Q: The target is a DUF302 domain-containing protein from Candidatus Thorarchaeota, and the binder is a 94-residue minibinder. Which surface of the target does the binder cover?
Target sequence: MSFEDTVKRVEALSEEEGFTVLLIRAMHGMFKKKLGIDDYPKRTLILACSADLAKKAMDVSADMSLLMPCSFVVSEEDGKVIVSHSSIMKMGVELGFAPEGPMKPVIEETGERVHKVWDRL
Starting binder sequence: SDEALREQLRQIARRLLAKMAVRAEAGRDEARYAREFKKLSPKGRRAVRRFLDAARSGKPDPETRRRIFQEALDQLTADFFELVKGFTEYRVVH

A model of the two together, with the target as the first chain:
């Protein structure tokens, strides 16, 4: 599956699992356009949000809004296409934006949805 | 991927510092942030405290305030990265 097909697949699967894709940003294209860098490896950010999970997190702690939205990253490295994701819900607890106990069900539900996308890549 | 996480954390740190500055300028109690900052490195804690002191007092000139902000942003981003760099999941799809 090509880099471009992978980006489209992540977008489609994210929407299927109830995320709204807010922005797709090809960083290599921005670096070319803004900085004149022609050889930066392909790297695209896919910013996604689930309104229900966002509200649940923000009900626990309004400061969780400072971490939003979630993102996937699609990158091309050494002839391979890689999808990566960091859980803002887990980061929020570790970085001290929200308490662990009340965030646990939000982390679990978010993880389940992300893994449904993940398992179908 | 480390570059993407660092940029994400930099934007989070920028938003946090902006919120903290508004509260410090208003004279608000910052005890909550002191508990949350226990995980920062000593350098990170000093840089953030210097930033808050500058915001509270308003005394340093604008160029000095910009340097204090940049140092706080850099240190906070680095400390955040060290705390969560293992949280990224990767999947090779080709």
């Amino acid at each position: 599956m090509s880099f471009e097909d992978t980006v489209k697949r992540v977008e489609a699967l994210s929407e299927e699992e109830g995320f709204t894709v807010l922005l797709i940003r090809a960083m290599h294209g921005m670096f070319k356009k803004k900085l004149g860098i022609d050889d930066y490896p392909k790297r695209t950010l896919i910013l996604a949000c689930s309104a229900d999970l966002a509200k649940k997190a923000m009900d626990v702690s309004a400061d969780m809004s400072l971490l939003m939205p979630c993102s996937f990253v699609v990158s091309e490295e050494d002839g391979k296409v890689i999808v990566s994701h960091s859980s803002i819900m887990k980061m929020g607890v570790e970085l001290g934006f929200a308490p662990e106990g009340p965030m646990k069900p939000v982390i679990e539900e978010t993880g389940e949805r992300v893994h449904k996308v993940w398992d179908r890549l | 991927s480390d570059e993407a996480l660092r940029e994400q954390l930099r934007q989070i740190a920028r938003r946090l510092l902006a919120k903290m500055a508004v509260r410090a300028e208003a004279g608000r109690d910052e005890a909550r942030y002191a508990r949350e900052f226990k995980k920062l490195s000593p350098k990170g804690r000093r840089a953030v405290r210097r930033f808050l002191d500058a915001a509270r007092s308003g005394k340093p000139d604008p160029e000095t305030r910009r340097r204090i902000f940049q140092e706080a942003l850099d240190q906070l981003t680095a400390d955040f990265f060290e705390l969560v760099k293992g949280f990224t999941e990767y999947r090779v799809v080709h």

A: It covers a mostly greasy face with charged residues around it. On the target, one helix offers Met91 and Leu95, the loop after it offers Phe97, and another helix offers Leu66 and Leu67, with Asp63 close by. Beside them runs an exposed strand, Val81 to His85, with Trp118 near its edge. The binder's first helix lies over Leu67 and Phe97, its last helix over Met91 and Leu95, and its C-terminal strand pairs with the target's strand through backbone hydrogen bonds. All of this is modelled, and every verdict below on binding is likewise a computed one, drawn from how a structure prediction model rates the interface, not from a measurement.

Q: The first step makes two replacements: lysine 39 to methionine and arginine 91 to aspartate. Binder Lys39, on helix 2, forms a salt bridge with target Glu94. Binder Arg91, on the strand, pairs with Val83 backbone to backbone, and its side chain hydrogen-bonds to the backbone of Trp118 and lies against Trp118 and Leu121. Does the pair raise, lower, or preserve predicted binding?

A: Lowers it, by a wide margin. The model finds no pose it trusts, so there are no new contacts to read. Both replacements remove a positive charge, and aspartate adds a negative one, which probably cannot stand in for arginine beside Trp118. The two are not separated, though. The starting design remains the parent sequence.

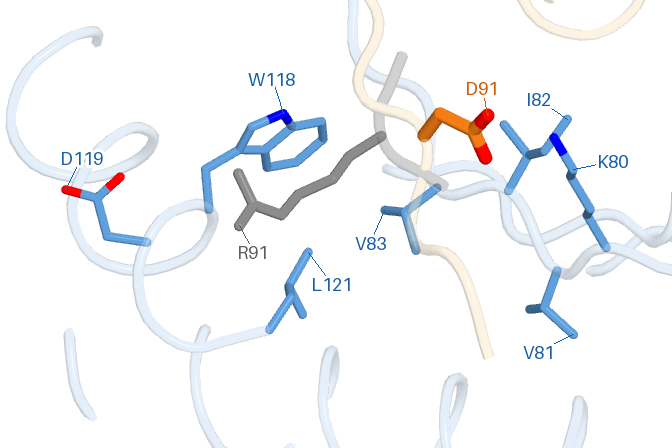
Arginine 91 to aspartate, with the old side chain in gray, the new one in orange and target residues including Val83, Trp118 and Leu121 in blue. The close-ups each come from a single predicted structure, whose polar contacts are dashed; the text counts only contacts that most of the models share.

Q: Next, leucine 83 to isoleucine and tyrosine 90 to glutamate. Leu83, on helix 4, rests against target Leu95; Tyr90, on the strand, covers Ile82 and Ser84. Does this improve predicted binding to the target?

A: Yes. Ile83 now reaches Glu94 as well as Leu95, and Glu90 still covers Ile82 and Ser84. Nearby, binder His94 gains a backbone pairing with Met1, while Glu89 loses a hydrogen bond to His115. These small shifts do not clearly explain the gain, and neither replacement can claim it alone. Both carry forward in the new parent sequence.

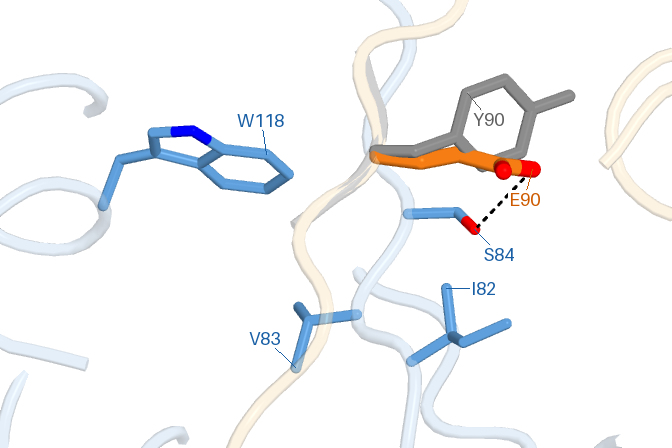
Tyrosine 90 to glutamate, near target residues Ile82, Ser84 and Trp118.

Q: Now alanine 47 to leucine and phenylalanine 87 to leucine. Ala47, on helix 3, has no lasting contact with the target. Phe87, on helix 4, lies across Lys90, Met91 and Glu94. Up, down, or flat for predicted binding?

A: Up. Leu87 keeps Lys90 and Met91 but gives up Glu94, and neighbouring Val84 leaves Glu94 too. Leu47 still touches nothing on the target. A plausible reading is that leucine's compact, nonpolar side chain suits Met91 without pressing on a charged glutamate, but the two replacements arrive together. Both join the parent sequence.

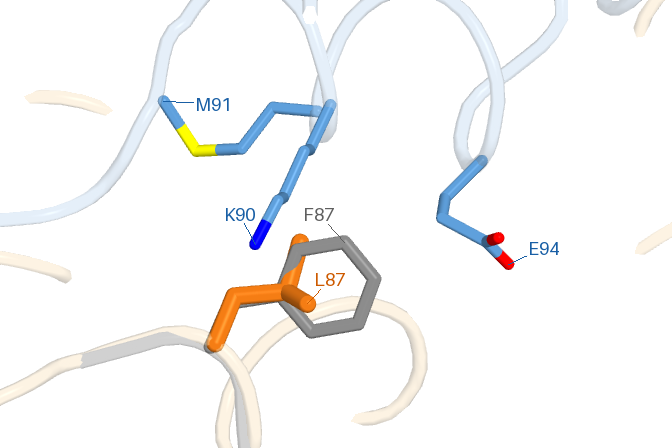
Phenylalanine 87 to leucine, near target residues Lys90, Met91 and Glu94.

Q: Take leucine 5 to tyrosine with glutamate 89 to leucine. Leu5, on helix 1, only grazes Ser86 and Met91. Glu89 pairs with His85 through its backbone and rests on Trp118. Would this pair leave the binder binding any differently from the parent sequence, as predicted?

A: Yes, far more weakly. Tyr5 gains a hydrogen bond to Ser86, and Leu89 keeps both of its predecessor's contacts, but Ala4 loses its place against Val73. Perhaps the bulkier tyrosine disturbs how the first helix sits; this step alone cannot say which replacement does the harm. The parent sequence stands.

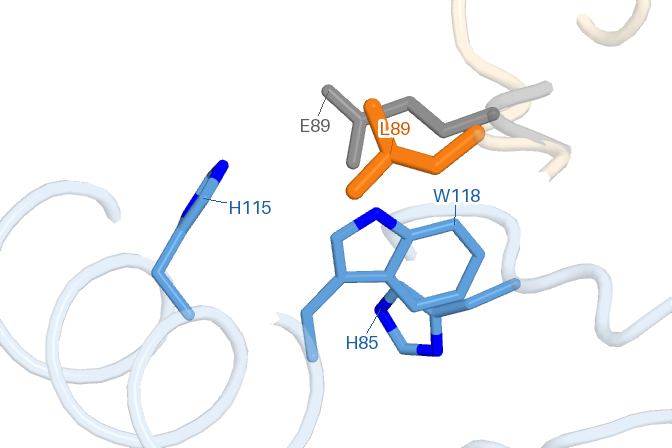
Glutamate 89 to leucine, near target residues His85, His115 and Trp118.

Q: Consider arginine 32 to leucine plus valine 84 to glycine. Arg32, in a loop, holds no steady contact; Val84, on helix 4, sits against Met91 and Leu95. Does predicted binding rise, fall, or hold?

A: It falls, steeply. The model no longer places the binder with confidence. Glycine has no side chain to offer Met91 and Leu95, and it tends to loosen a helix, so it is a reasonable suspect, though not an isolated one. The parent sequence is unchanged.

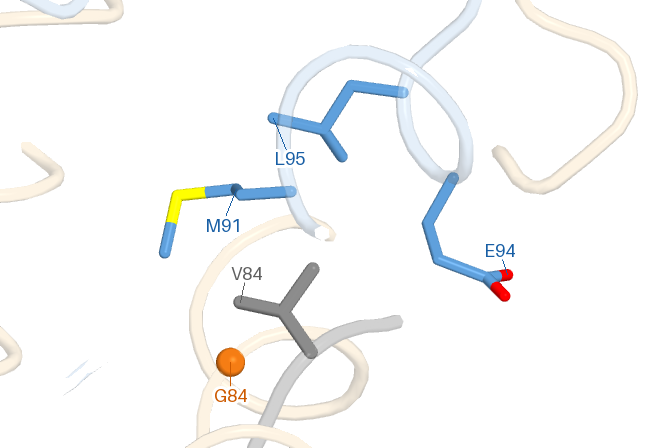
Valine 84 to glycine, near target residues Met91, Glu94 and Leu95.

Q: Does combining glutamate 36 to aspartate with glutamate 89 to alanine improve predicted binding? Glu36, on helix 2, sits near Asp63, a residue of the same charge. Glu89 has its backbone pairing with His85 and its contact with Trp118.

A: No, it makes it much worse. Asp36 is only loosely near Gly96, while Ala89 keeps both contacts. Further along, Glu90 loses a hydrogen bond to Ser84, and Val93 and His94 let go of Met1, with Val93 moving onto Val81 and Val83. Aspartate retains the negative charge, so it offers no relief near Asp63, but the contacts do not account for so large a drop. The parent sequence stays.

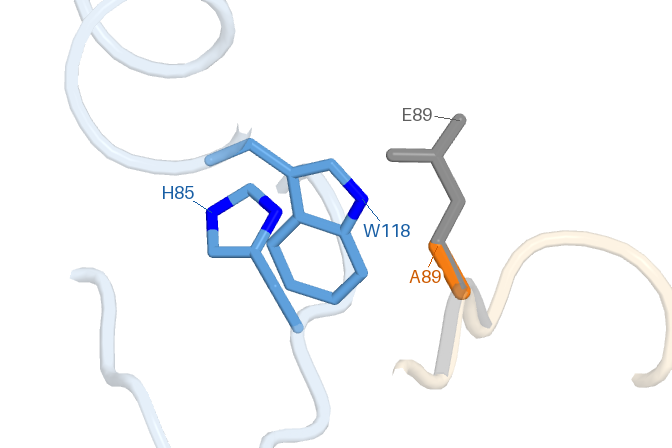
Glutamate 89 to alanine, near target residues His85 and Trp118.

Q: Up, down, or flat: leucine 9 to tyrosine with isoleucine 12 to valine? Both are on helix 1. Leu9 lightly touches Met91 and Leu95, and Ile12 nestles against Leu67 and Phe97.

A: Down, and sharply, in the model's estimate. Tyr9 keeps only a faint touch on Met91, and Val12 is barely in reach of Leu67 and Phe97. Ala4 leaves Val73, and Arg15 leaves Leu66. The whole helix seems to lose its seat, possibly because tyrosine is too large there, but the pair does not separate the causes. Neither replacement is kept.

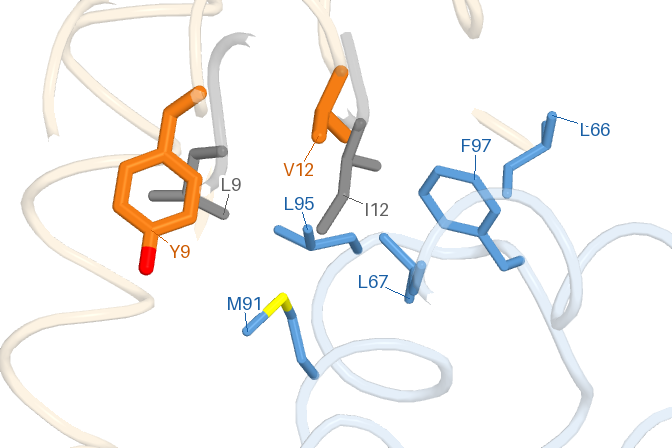
Leucine 9 to tyrosine and isoleucine 12 to valine, near target residues Leu66, Leu67, Met91, Leu95 and Phe97.

Q: Would tyrosine 33 to lysine and arginine 91 to leucine leave predicted binding any different from the parent sequence's? Tyr33, in a loop, is just within reach of Asp63. Arg91 pairs with Val83, hydrogen-bonds through its side chain to the backbone of Trp118, and rests on Trp118.

A: Yes, much weaker. No trustworthy pose emerges. Leucine cannot make the side-chain hydrogen bond that arginine makes at Trp118, which may matter, but the lysine at 33 shares the suspicion. The parent sequence remains as it was.

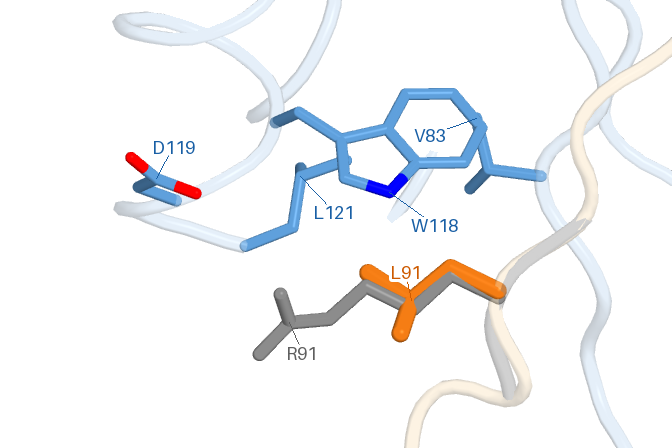
Arginine 91 to leucine, near target residues Val83, Trp118, Asp119 and Leu121.

Q: Consider a single replacement, leucine 9 to isoleucine, with Leu9 still lightly touching Met91 and Leu95. Does it raise, lower, or preserve predicted binding?

A: Lowers it, again by a wide margin. Ile9 has no lasting contact, Ile12 drops Phe97, Leu16 drops Leu66, and Glu90 loses its hydrogen bond to Ser84. Isoleucine is just as greasy as leucine, so the difference is presumably one of shape. The parent sequence keeps Leu9.

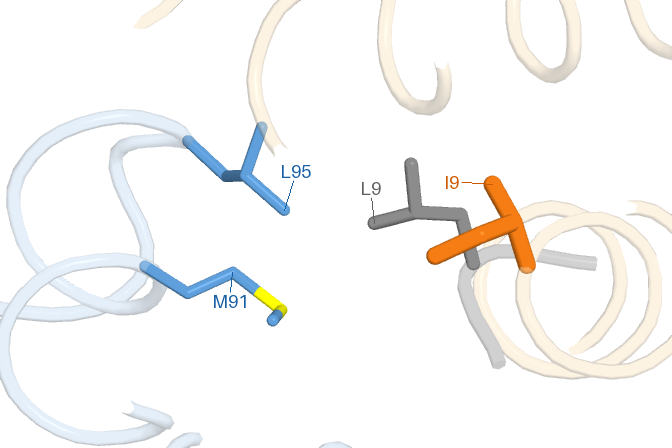
Leucine 9 to isoleucine, near target residues Met91 and Leu95.

Q: Does glutamate 89 to leucine, together with valine 92 to isoleucine, improve predicted binding? Glu89 pairs with His85 and lies on Trp118; Val92 rests on Lys80.

A: No, it's roughly neutral. Leu89 and Ile92 keep those contacts, while Ser1 gains a backbone hydrogen bond to Ser84 and Arg91 reaches Leu121. The pairing at 89 belongs to the backbone, so it can survive a change of side chain. This also makes tyrosine 5 the likelier culprit in the earlier pair with leucine 89. The parent sequence is not replaced.

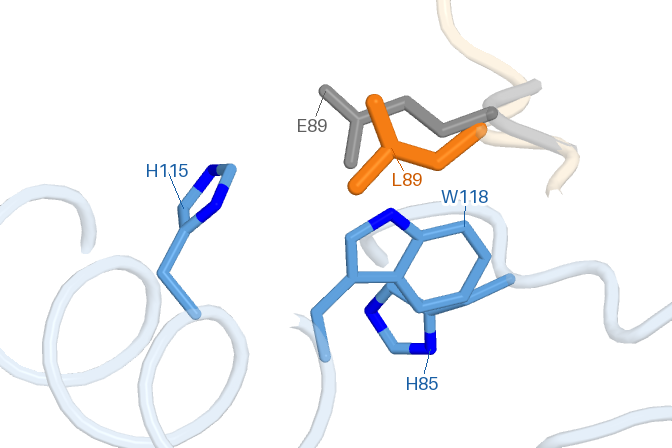
Glutamate 89 to leucine, near target residues His85, His115 and Trp118.

Q: Answer with up, down, or flat: alanine 4 to leucine and isoleucine 12 to valine? On helix 1, Ala4 touches Val73 and Ile12 sits against Leu67 and Phe97.

A: Up, by prediction. Leu4 stays on Val73 and Val12 holds both Leu67 and Phe97. Tyr33 now meets Gly96 and Phe37 meets Glu94, though Glu90 gives up its hydrogen bond to Ser84. Leucine offers Val73 more nonpolar surface than alanine does, a likely help, but the credit is shared. Both replacements enter the parent sequence.

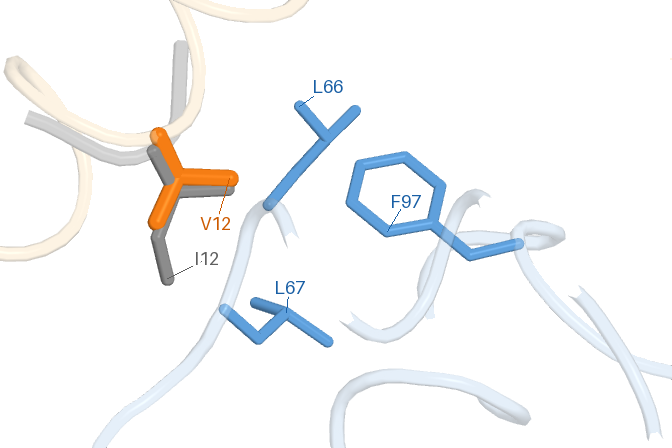
Isoleucine 12 to valine, near target residues Leu66, Leu67 and Phe97.

Q: Would arginine 32 to leucine, by itself, make the binder bind any differently from the parent sequence? Arg32 has no steady contact here.

A: Yes, more weakly, the model suggests. Leu32 touches nothing either. Around it, Tyr33 loses a hydrogen bond to the backbone of Leu95 and its contacts with Gly96 and Phe97. Arg35 and Glu36 move to Gly96, which brings Glu36 near like-charged Asp63. A greasy residue in this loop gains no greasy partner, which may be part of the cost. Arg32 stays.

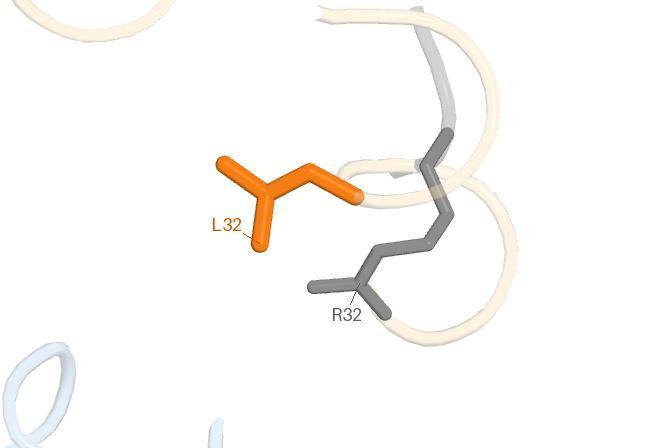
Arginine 32 to leucine, with no target residue close enough to be drawn.

Q: Consider leucine 87 to tyrosine, where Leu87 lies on Lys90 and Met91. Is predicted binding raised, lowered, or preserved?

A: Lowered. Tyr87 keeps both contacts and adds Glu94, including a hydrogen bond, yet Phe37 loses Glu94, and Val93 and His94 shift from Met1 towards the strand. One more hydrogen bond evidently does not pay for the change. Compact leucine seems to suit this spot better than an aromatic ring, in line with the earlier gain on leaving phenylalanine. The parent sequence holds.

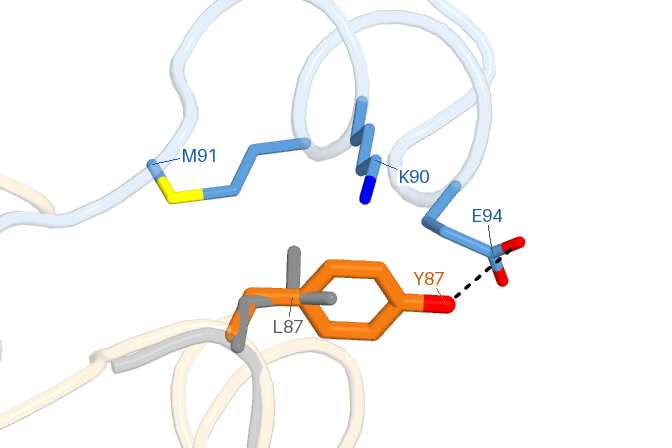
Leucine 87 to tyrosine, near target residues Lys90, Met91 and Glu94.

Q: Does leucine 16 to methionine improve predicted binding? Leu16, on helix 1, presses on Leu66 and Phe97.

A: No, it makes it far worse. Met16 still touches both residues, while Tyr33 loses its contacts with Leu95, Gly96 and Phe97. Methionine is more flexible than leucine and may fill the space less firmly, but the contacts alone do not explain so large a fall. Leu16 is retained.

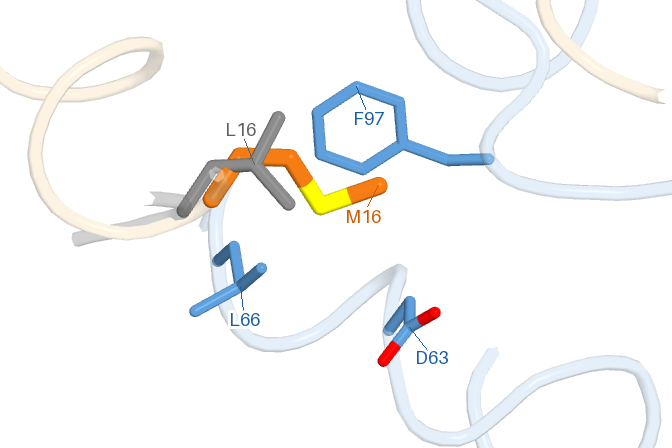
Leucine 16 to methionine, near target residues Asp63, Leu66 and Phe97.

Q: Up, down, or flat: glutamate 36 to valine? In the present parent sequence, Glu36 has no steady contact with the target.

A: Up, the model predicts. Val36 settles against Gly96 and Phe97, Arg35 joins it at Gly96, Lys19 meets Leu66, and Arg32 forms a salt bridge with Asp63. Tyr33 gives up its contacts with Leu95, Gly96 and Phe97, so losing those need not be fatal. A nonpolar side chain probably suits Phe97 better than a charged one. This single replacement earns its own credit and enters the parent sequence.

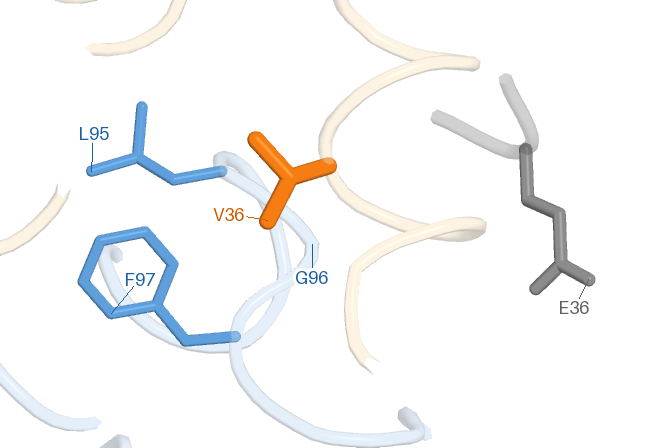
Glutamate 36 to valine, with the old binder laid onto the new pose, near target residues Leu95, Gly96 and Phe97.

Q: Would arginine 32 to glutamine change predicted binding relative to the parent sequence? Arg32 now has its salt bridge with Asp63.

A: No, essentially not. Gln32 is uncharged and only hovers near Asp63, so the salt bridge appears to contribute little overall. Glutamine is still polar, unlike the leucine that does worse here. The parent sequence keeps arginine.

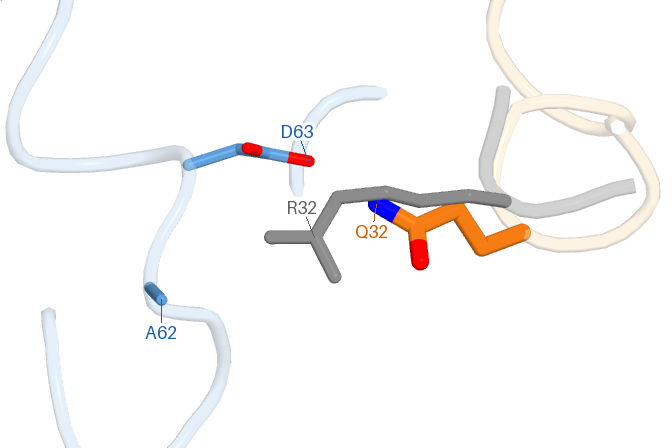
Arginine 32 to glutamine, near target residues Ala62 and Asp63.

Q: Consider glutamate 90 to threonine with valine 92 to histidine. Glu90 covers Ile82 and Ser84, and Val92 rests on Lys80. Raise, lower, or preserve?

A: Preserves it, as far as the model can tell. Thr90 stays on Ile82 and hydrogen-bonds to Ser84, His92 moves from Lys80 to Ile82, and Val93 touches Val81. This stretch seems to accept varied side chains, although a pair could hide opposing effects. The parent sequence is unchanged.

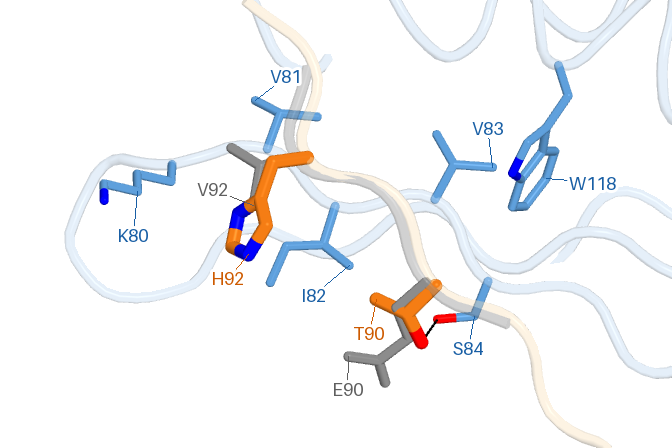
Glutamate 90 to threonine and valine 92 to histidine, near target residues Lys80, Ile82, Ser84 and Trp118.

Q: Does arginine 14 to serine plus threonine 88 to valine improve predicted binding? Arg14, on helix 1, touches nothing on the target; Thr88 hydrogen-bonds to Ser86.

A: No, it's about neutral. Ser14 is equally idle, and Val88 only skims Ser84, His85 and Ser86. Val93 trades Met1 for Val83, and His94 pairs with Val81. The lost hydrogen bond seems to cost little, or is offset elsewhere. The parent sequence stays.

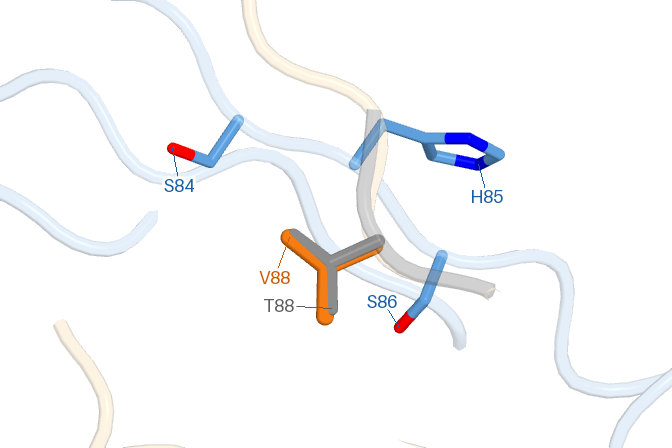
Threonine 88 to valine, near target residues Ser84, His85 and Ser86.

Q: Which design is the overall best, and how does it compare with the start?

A: The parent sequence as it now stands, predicted to bind far better than the starting design. It carries seven replacements: leucine at 4, valine at 12, valine at 36, leucine at 47, isoleucine at 83, leucine at 87 and glutamate at 90.
Final binder sequence: SDELLREQLRQVARRLLAKMAVRAEAGRDEARYARVFKKLSPKGRRLVRRFLDAARSGKPDPETRRRIFQEALDQLTADFFEIVKGLTEERVVH

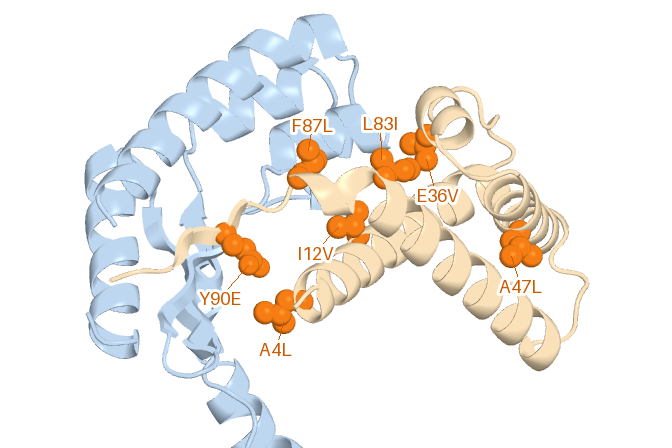
The whole final complex, with the target in pale blue, the binder in pale orange and the side chains that differ from the start as orange spheres.

Q: What, then, does this target want from a binder?

A: The predictions favor a well-fitted nonpolar core. On helix 1, that means leucine at 9 and 16, where isoleucine and methionine respectively cost a great deal on their own. Leucine at 4 and valine at 12 look good as a pair facing Val73, Leu67 and Phe97. Valine at 36 is the clearest single gain, beside Gly96 and Phe97. On helix 4, keep leucine at 87 rather than tyrosine, and a nonpolar residue at 83 and 84, against Met91 and Leu95.

At the rim, position 32 favors a polar side chain, arginine or glutamine, over leucine, though leucine was judged before valine 36 arrived. On the strand, keep arginine at 91: aspartate and leucine both appear in steeply losing pairs, so the warning is strong but not isolated. Positions 89, 90 and 92 look more forgiving, at least in some combinations.

What to avoid is extra bulk at 9, glycine at 84 and negative charge at 36, the first two known only from pairs. Nor should a new hydrogen bond be trusted by itself: tyrosine gains one at both 5 and 87, and neither design is predicted to improve.